The starting design was a 92-residue minibinder against an amino-acid acetyltransferase from Oxalobacteraceae.

Target sequence: MATIRQATTADLPEIGQILENAGLPFSDIGPSHLPDFLVVEKDSAVVGCVGIERYGRDALLRSLAVDASRQGVGQGRHLVEAIEAHARQSGIARLFLLTTSASGFFEDHGYRAIAREDAPEALRHSTQFSKFCPASAVCMEKDLTQATKAGE

Starting binder sequence: MSIIEELVKKVEKPKDILDVLEAALKAARKDEKRREEAVKILEYLIERAKEKGFSSLIVWYVLQFRYYIKKGEYEDAKDALEKIREAIKEEE

In silico complex, binder last:
Amino acid sequence: MATIRQATTADLPEIGQILENAGLPFSDIGPSHLPDFLVVEKDSAVVGCVGIERYGRDALLRSLAVDASRQGVGQGRHLVEAIEAHARQSGIARLFLLTTSASGFFEDHGYRAIAREDAPEALRHSTQFSKFCPASAVCMEKDLTQATKAGE
Amino acid sequence: MSIIEELVKKVEKPKDILDVLEAALKAARKDEKRREEAVKILEYLIERAKEKGFSSLIVWYVLQFRYYIKKGEYEDAKDALEKIREAIKEEE
Repeated sequence: MATIRQATTADLPEIGQILENAGLPFSDIGPSHLPDFLVVEKDSAVVGCVGIERYGRDALLRSLAVDASRQGVGQGRHLVEAIEAHARQSGIARLFLLTTSASGFFEDHGYRAIAREDAPEALRHSTQFSKFCPASAVCMEKDLTQATKAGE
Repeated sequence: MSIIEELVKKVEKPKDILDVLEAALKAARKDEKRREEAVKILEYLIERAKEKGFSSLIVWYVLQFRYYIKKGEYEDAKDALEKIREAIKEEE
């Protein structure tokens, strides 16, 4: 059974290994990030993670990765749903992200592509925007204050 | 490299890590071959630290140290080493 829970300091080495294996930035993560990070645990092992970085009422979704040996559309979907719930509970109005290969996945979750210059100034100066992500990554956003339409 | 490997086998307490890290940094700065060898030894050190039950925070910063050595970013590696030193002191 897979369980999603808040990350703790004990999870840092496994988070680092998952992100490194996925080719995603991890060198800037530390204990202060963990209140906004979630992990998915299966068979007593951490098999995926996701987090947000807060910029006022905006946040950057980052570090979404699932261990390839446990990979399934459901695990990534569950992590995105969980981090969105976490963000709403934390007062976040809008989520943003950068992706090179998963824009279709995020579109299925209600994100839409935007021009990078249309992202909030604080996010544009973030380490993820300015240093870690390639210029080819697509910037996407989702408004968390709108109810998801049922059965459309 | 066998000398650094022998140091890793002697790691019993967290503070024993510091000698390995300083030796790895010194070796990595010499050339690319030694940097690659240092990275392999640091991977062994990480497994040793897990085996000995060192705190996840210490293991995490050693992972960051190895990452920076692998990229040749020695100022950042040195910063990670200082975080390891501080974490060891606070756990004593």

The binder met the target through its fourth helix. At one end, S56, V59 and L63 gathered around target P13, while L57 lay against target T9 and P31. In the middle, W60 sat among target L12, G16, F26 and I29. Farther along, Q64, Y67 and Y68 faced the target loop running from F26 to I29, and R66 formed a salt bridge with target E20. All structures and outcomes described here were computed, and none was measured.

## Candidate 1: S56D

Binder S56, which rested against target A10 and P13, became aspartate. The edit was predicted to be deleterious, and the starting design remained the running best. The model could no longer place the binder reliably. A charge beside these nonpolar side chains may have lost water without gaining a partner.

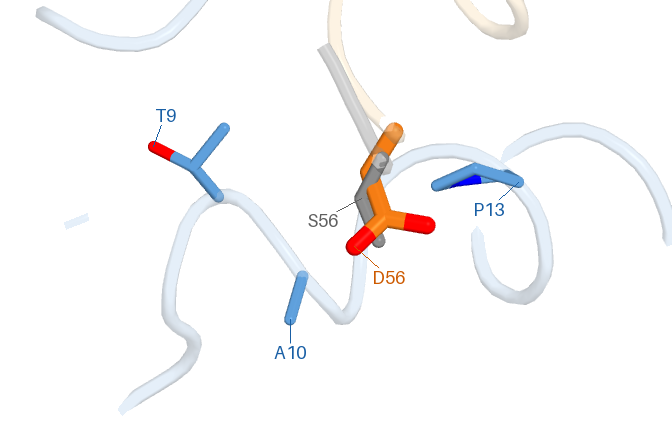
S56D near target T9, A10 and P13, with the old side chain in gray, the new one in orange and target residues in blue. Each close-up shows one of several predicted models, with close polar atoms joined by dashes; some don't hold up in repeat predictions, and the text doesn't count them.

## Candidate 2: D76E

D76, on the binder's fifth helix, had no persistent contact with the target. Lengthening it to glutamate was predicted to be neutral and was not carried forward. E76 found no lasting partner either, as might be expected of a conservative swap away from the main interface.

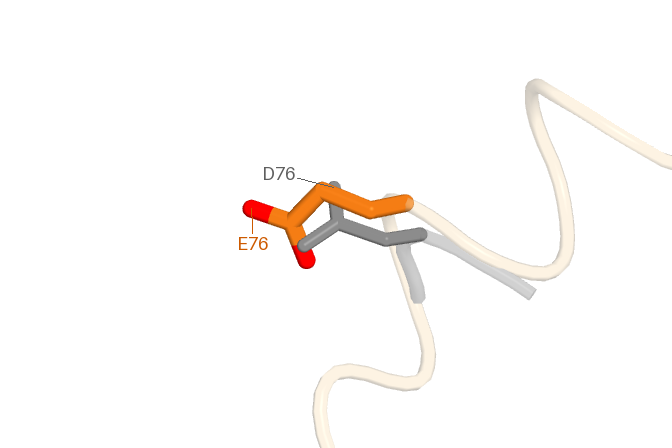
D76E, with no target residue near enough to be drawn.

## Candidate 3: L63M/Y67R

Binder L63 touched target P13, and Y67 lay against target F26 and S27. Together, the edits were expected to hurt and were set aside. No dependable binding arrangement emerged. Replacing the ring beside target F26 with a flexible, charged chain was a possible cause, but the two effects could not be separated.

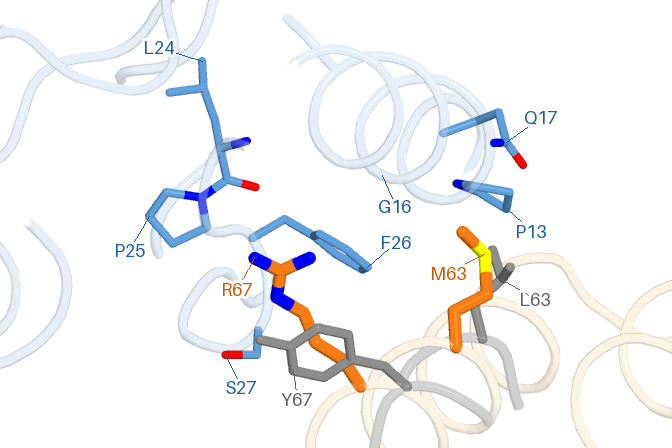
L63M/Y67R near target P13, G16, Q17 and the stretch from L24 to S27.

## Candidate 4: L63A/Q64R/Y68F

Binder L63 covered target P13, Q64 hydrogen-bonded to the backbone of target S27 and I29, and Y68 bonded to the S27 backbone. This combination was predicted to destabilize the complex and was dropped. The binder's position became uncertain. Less nonpolar surface, a longer charged residue at the loop and a missing hydroxyl could each have contributed.

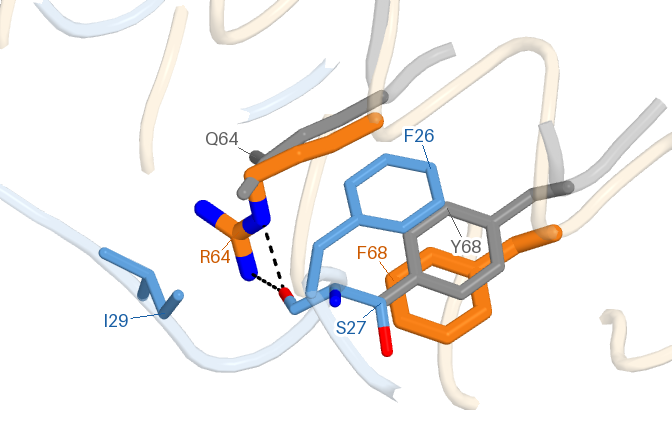
The Q64R and Y68F edits beside target F26, S27 and I29.

## Candidate 5: L57N

Asparagine replaced binder L57, which had leaned on target T9 and P31. The predictions pointed to diminished binding, so leucine stayed. With no reliable placement to inspect, the reason could only be inferred: a polar amide probably made a poor substitute for leucine against the proline ring.

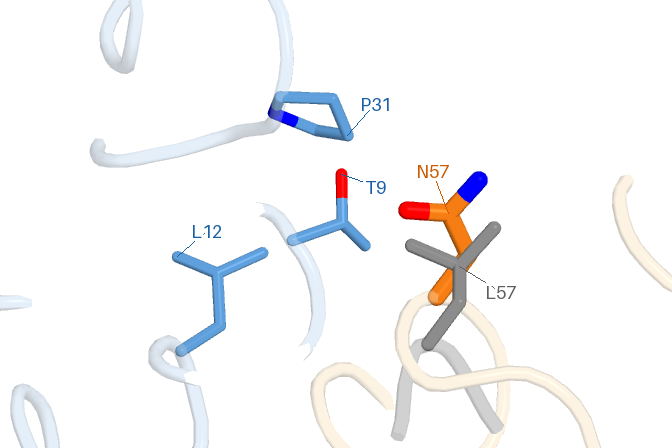
L57N beside target T9, L12 and P31.

## Candidate 6: Y68H

Binder Y68 sat against target S27 and hydrogen-bonded to its backbone. Histidine here was expected to help, and this candidate became the running best. H68 only grazed S27, while binder Q64 gained contact with that residue. The smaller ring may have let Q64 settle closer to the loop, and the tyrosine's hydrogen bond appeared dispensable.

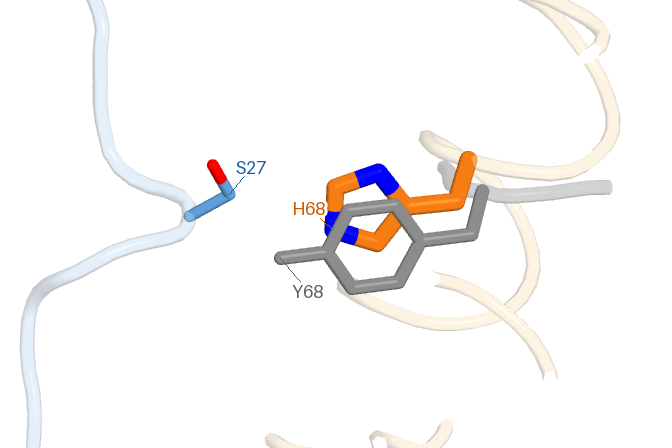
Y68H next to target S27.

## Candidate 7: S56F

Phenylalanine took the place of binder S56, next to target A10 and P13. It was predicted to be strongly deleterious and was not kept. The model found no convincing way to seat the binder, perhaps because a large, rigid ring could not fit where the helices approached each other.

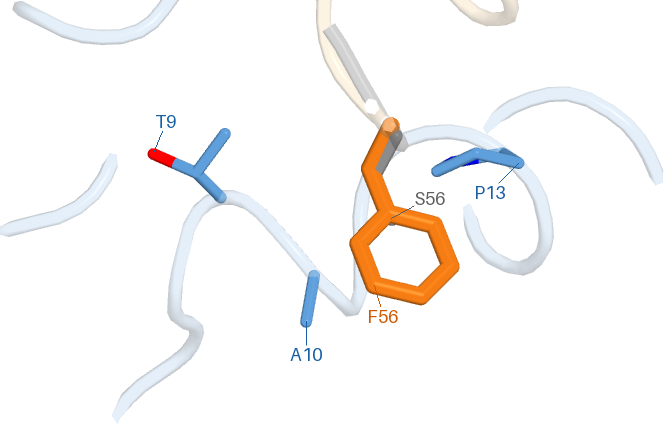
S56F near target T9, A10 and P13.

## Candidate 8: W60F/Y67H

Binder W60 nestled among target L12, G16, F26 and I29 and hydrogen-bonded to the I29 backbone, while Y67 touched target F26 and S27. The pair was predicted to boost binding greatly, giving a new running best that also carried Y68H.

F60 kept the tryptophan's packing partners without its hydrogen bond. H67 stayed against target F26 and now touched and hydrogen-bonded to target E20. Binder Q64 gained contact with F26 and traded its backbone bond to S27 for one to F26, while binder L57 lost touch with target T9. The smaller rings may have allowed a snugger fit, although neither edit could be credited alone.

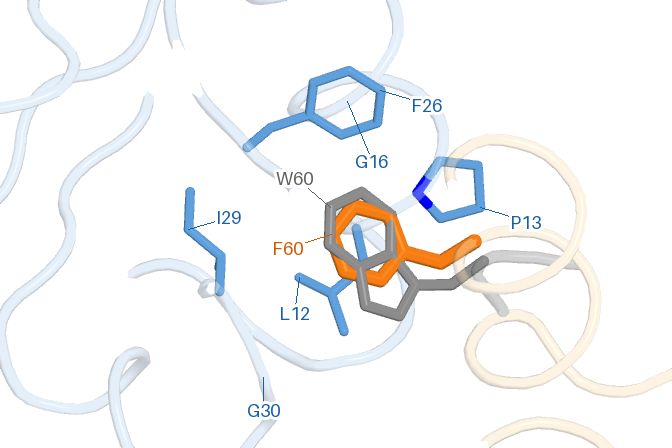
The W60F edit among target L12, P13, G16, F26, I29 and G30.

## Candidate 9: F60N/Q64R/H67F

Binder F60 occupied the central hydrophobic patch, Q64 bonded to the backbone of target F26 and I29, and H67 bonded to target E20. Changing all three was predicted to destabilize the complex severely, and the running best stood. No trustworthy arrangement remained. The edits put a small polar group on the hydrophobic patch, took the amide from the loop and removed a partner for E20, any of which could have mattered.

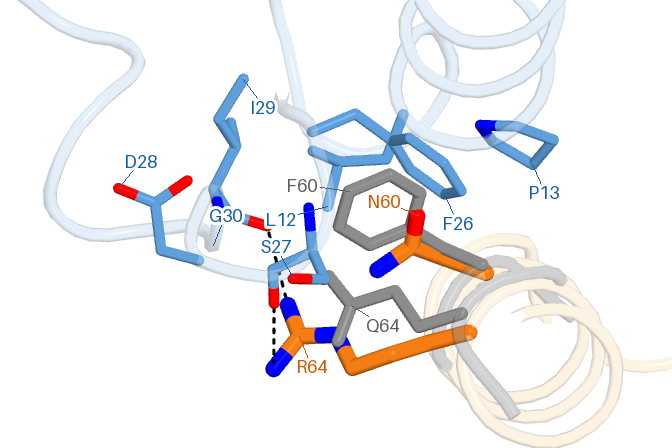
The F60N and Q64R edits near target L12, P13 and residues F26 through G30.

## Candidate 10: R66Y/K70Y/D76E

Binder R66 formed a salt bridge with target E20, which K70 brushed. In the running best, binder D76 also paired with target K131. These edits were expected to hurt badly and were discarded. Y66 made only glancing contact with E20, and neither Y70 nor E76 held on to the target. Losing both salt bridges, along with the positive charge near E20, offered a plausible explanation.

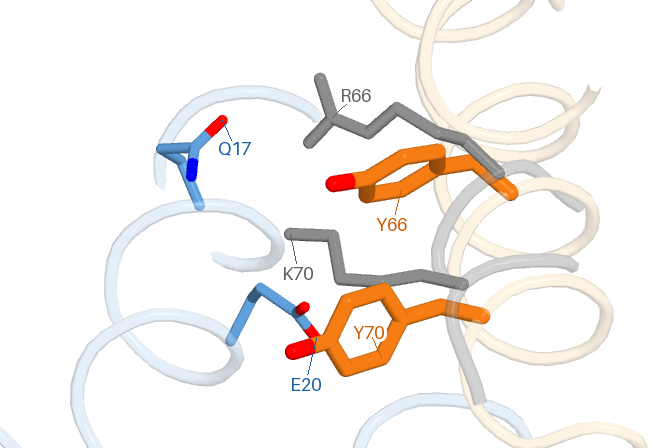
The R66Y and K70Y edits beside target Q17 and E20.

## Candidate 11: S56M/R66Y

Binder S56 adjoined target A10 and P13, and R66 paired with target E20. Binding was predicted to diminish sharply, so neither edit was retained. M56 kept the serine's partners, but Y66 again scarcely reached E20. Binder F60 gained contact with target P13, while L63 shifted from P13 to target G16 and F26. The lost salt bridge, shared with the previous candidate, was a likely cause, though bulk at position 56 may also have counted.

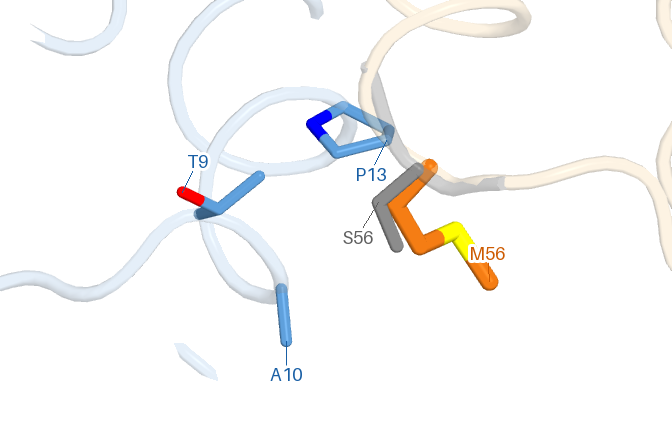
The S56M edit near target T9, A10 and P13.

## Candidate 12: F60M/H67V/K70R

Binder F60 covered the hydrophobic patch, H67 touched target E20 and F26, and K70 lay just within reach of E20. The combination was predicted to be deleterious and went no further. M60 reached the same residues as phenylalanine, V67 touched only F26, and R70 formed a salt bridge with E20. That new pairing seemingly did not make up for losing the ring at 60, the histidine at 67, or both.

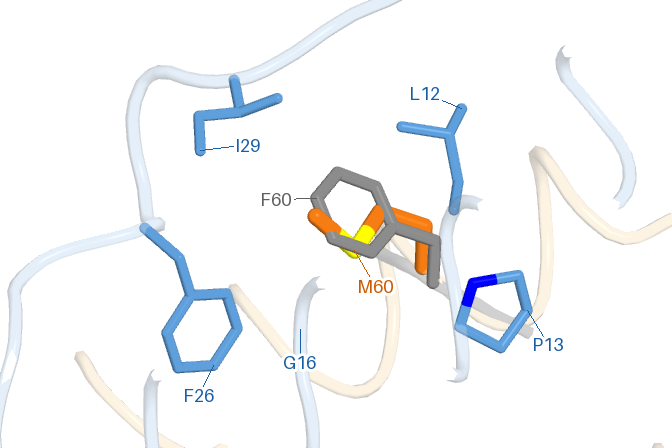
The F60M edit among target L12, P13, G16, F26 and I29.

## Candidate 13: H67W/H68Y

Binder H67 bonded to target E20 and lay against F26, while H68 rested on target S27. The larger rings were expected to hurt, and both histidines stayed. W67 kept F26 but lost E20, whereas Y68 and binder Q64 each gained a hydrogen bond to target S27. As in candidate 6, more bonding to S27 did not bring a better prediction, which suggested that compact side chains suited this end of the helix.

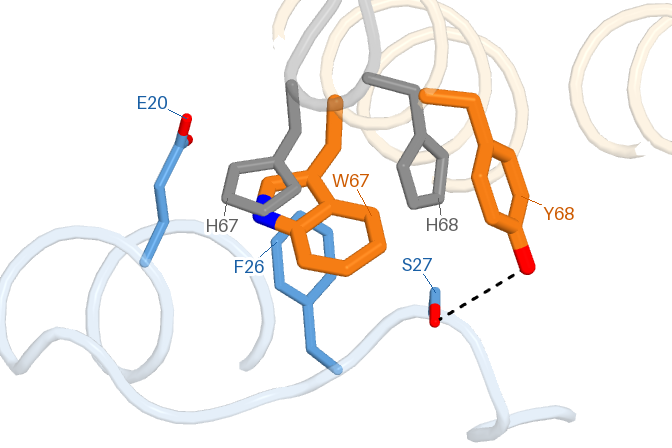
H67W/H68Y beside target E20, F26 and S27.

## Candidate 14: D19K/V59I/L63M

Binder V59 and L63 both touched target P13, while D19, on the binder's second helix, had no lasting target contact. The set was predicted to stabilize the complex and became the running best.

I59 remained on P13, and M63 extended from P13 to target G16 and Q17. Binder Q64 regained its bond to the target S27 backbone, and K19 stayed clear of the target. Fuller coverage of the target helix was a plausible reason, but no edit was isolated. L63M had also appeared in candidate 3, so the predicted loss there may have come from Y67R or from the different surrounding residues.

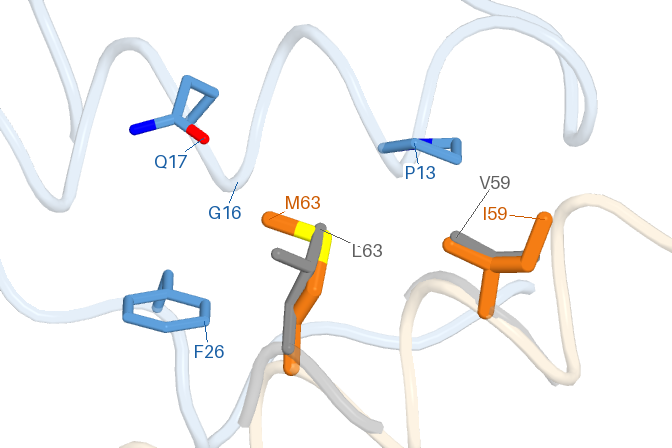
The V59I and L63M edits against target P13, G16, Q17 and F26.

## Candidate 15: L57F

Binder L57, by now touching only target P31, became phenylalanine. A large drop in binding was predicted, and leucine was kept. F57 reached target T9 and L12 as well as P31, so the contacts did not explain the result. The ring may have crowded this corner of the interface.

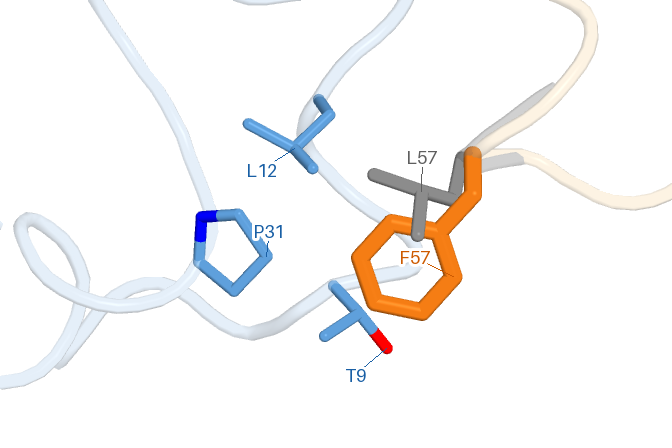
L57F beside target T9, L12 and P31.

## Candidate 16: E12T/S56P/E92Q

Binder S56 sat against target A10 and P13, while binder loop residues E12 and E92 had no regular target contact. The edits were predicted to be neutral overall, leaving the running best unchanged. P56 kept the serine's partners, and T12 and Q92 remained off the interface. Proline may have been tolerated because it is compact and uncharged.

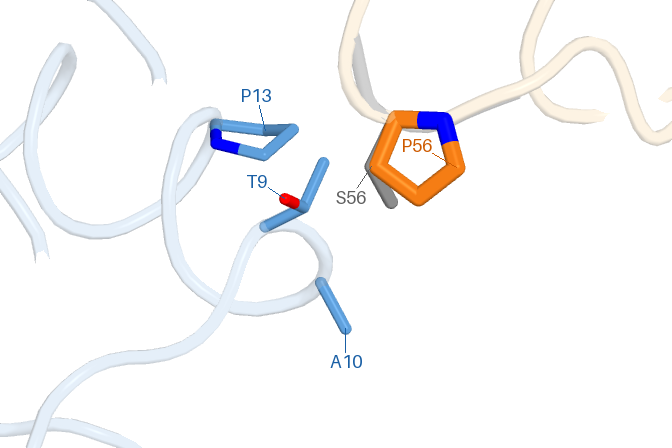
The S56P edit near target T9, A10 and P13.

## What the predictions favored

The best design overall was candidate 14, carrying D19K/V59I/W60F/L63M/Y67H/Y68H. Its interface was modelled with confidence, and it was predicted to bind far better than the start.

Final binder sequence: MSIIEELVKKVEKPKDILKVLEAALKAARKDEKRREEAVKILEYLIERAKEKGFSSLIIFYVMQFRHHIKKGEYEDAKDALEKIREAIKEEE

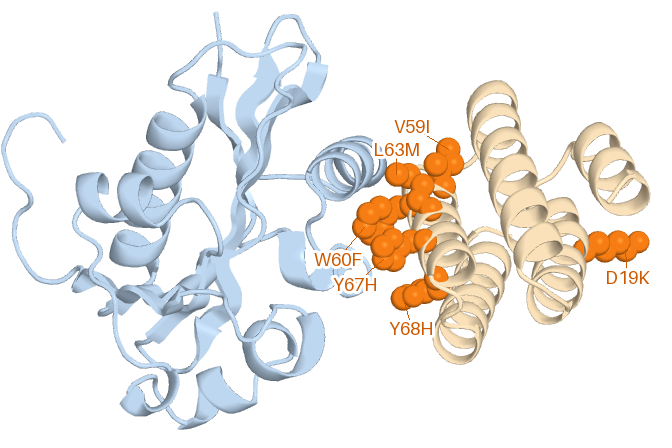
The final complex, with the target in pale blue, the binder in pale orange and the side chains that differ from the start as orange spheres.

The predictions favored a nonpolar core on the binder's fourth helix: phenylalanine at 60 against target L12, G16, F26 and I29, with isoleucine at 59 and methionine at 63 over target P13. Beside it, they favored a small, uncharged residue at 56 and leucine at 57 against target P31.

The preferred polar contacts came from binder Q64, bonding to the backbone of target F26, S27 and I29, and binder R66, pairing with target E20. Every candidate that replaced either had a poorer prediction, though always alongside other edits. Histidines were favored at 67 and 68, against target F26 and S27. The bond from H67 to E20 was absent from the final model, so it may not have been essential.

The changes to avoid, according to these predictions, were aspartate or phenylalanine at 56, asparagine or phenylalanine at 57, and larger rings at 67 and 68. Added contacts alone did not ensure stronger predicted binding, and side chains sized to their site appeared to matter more.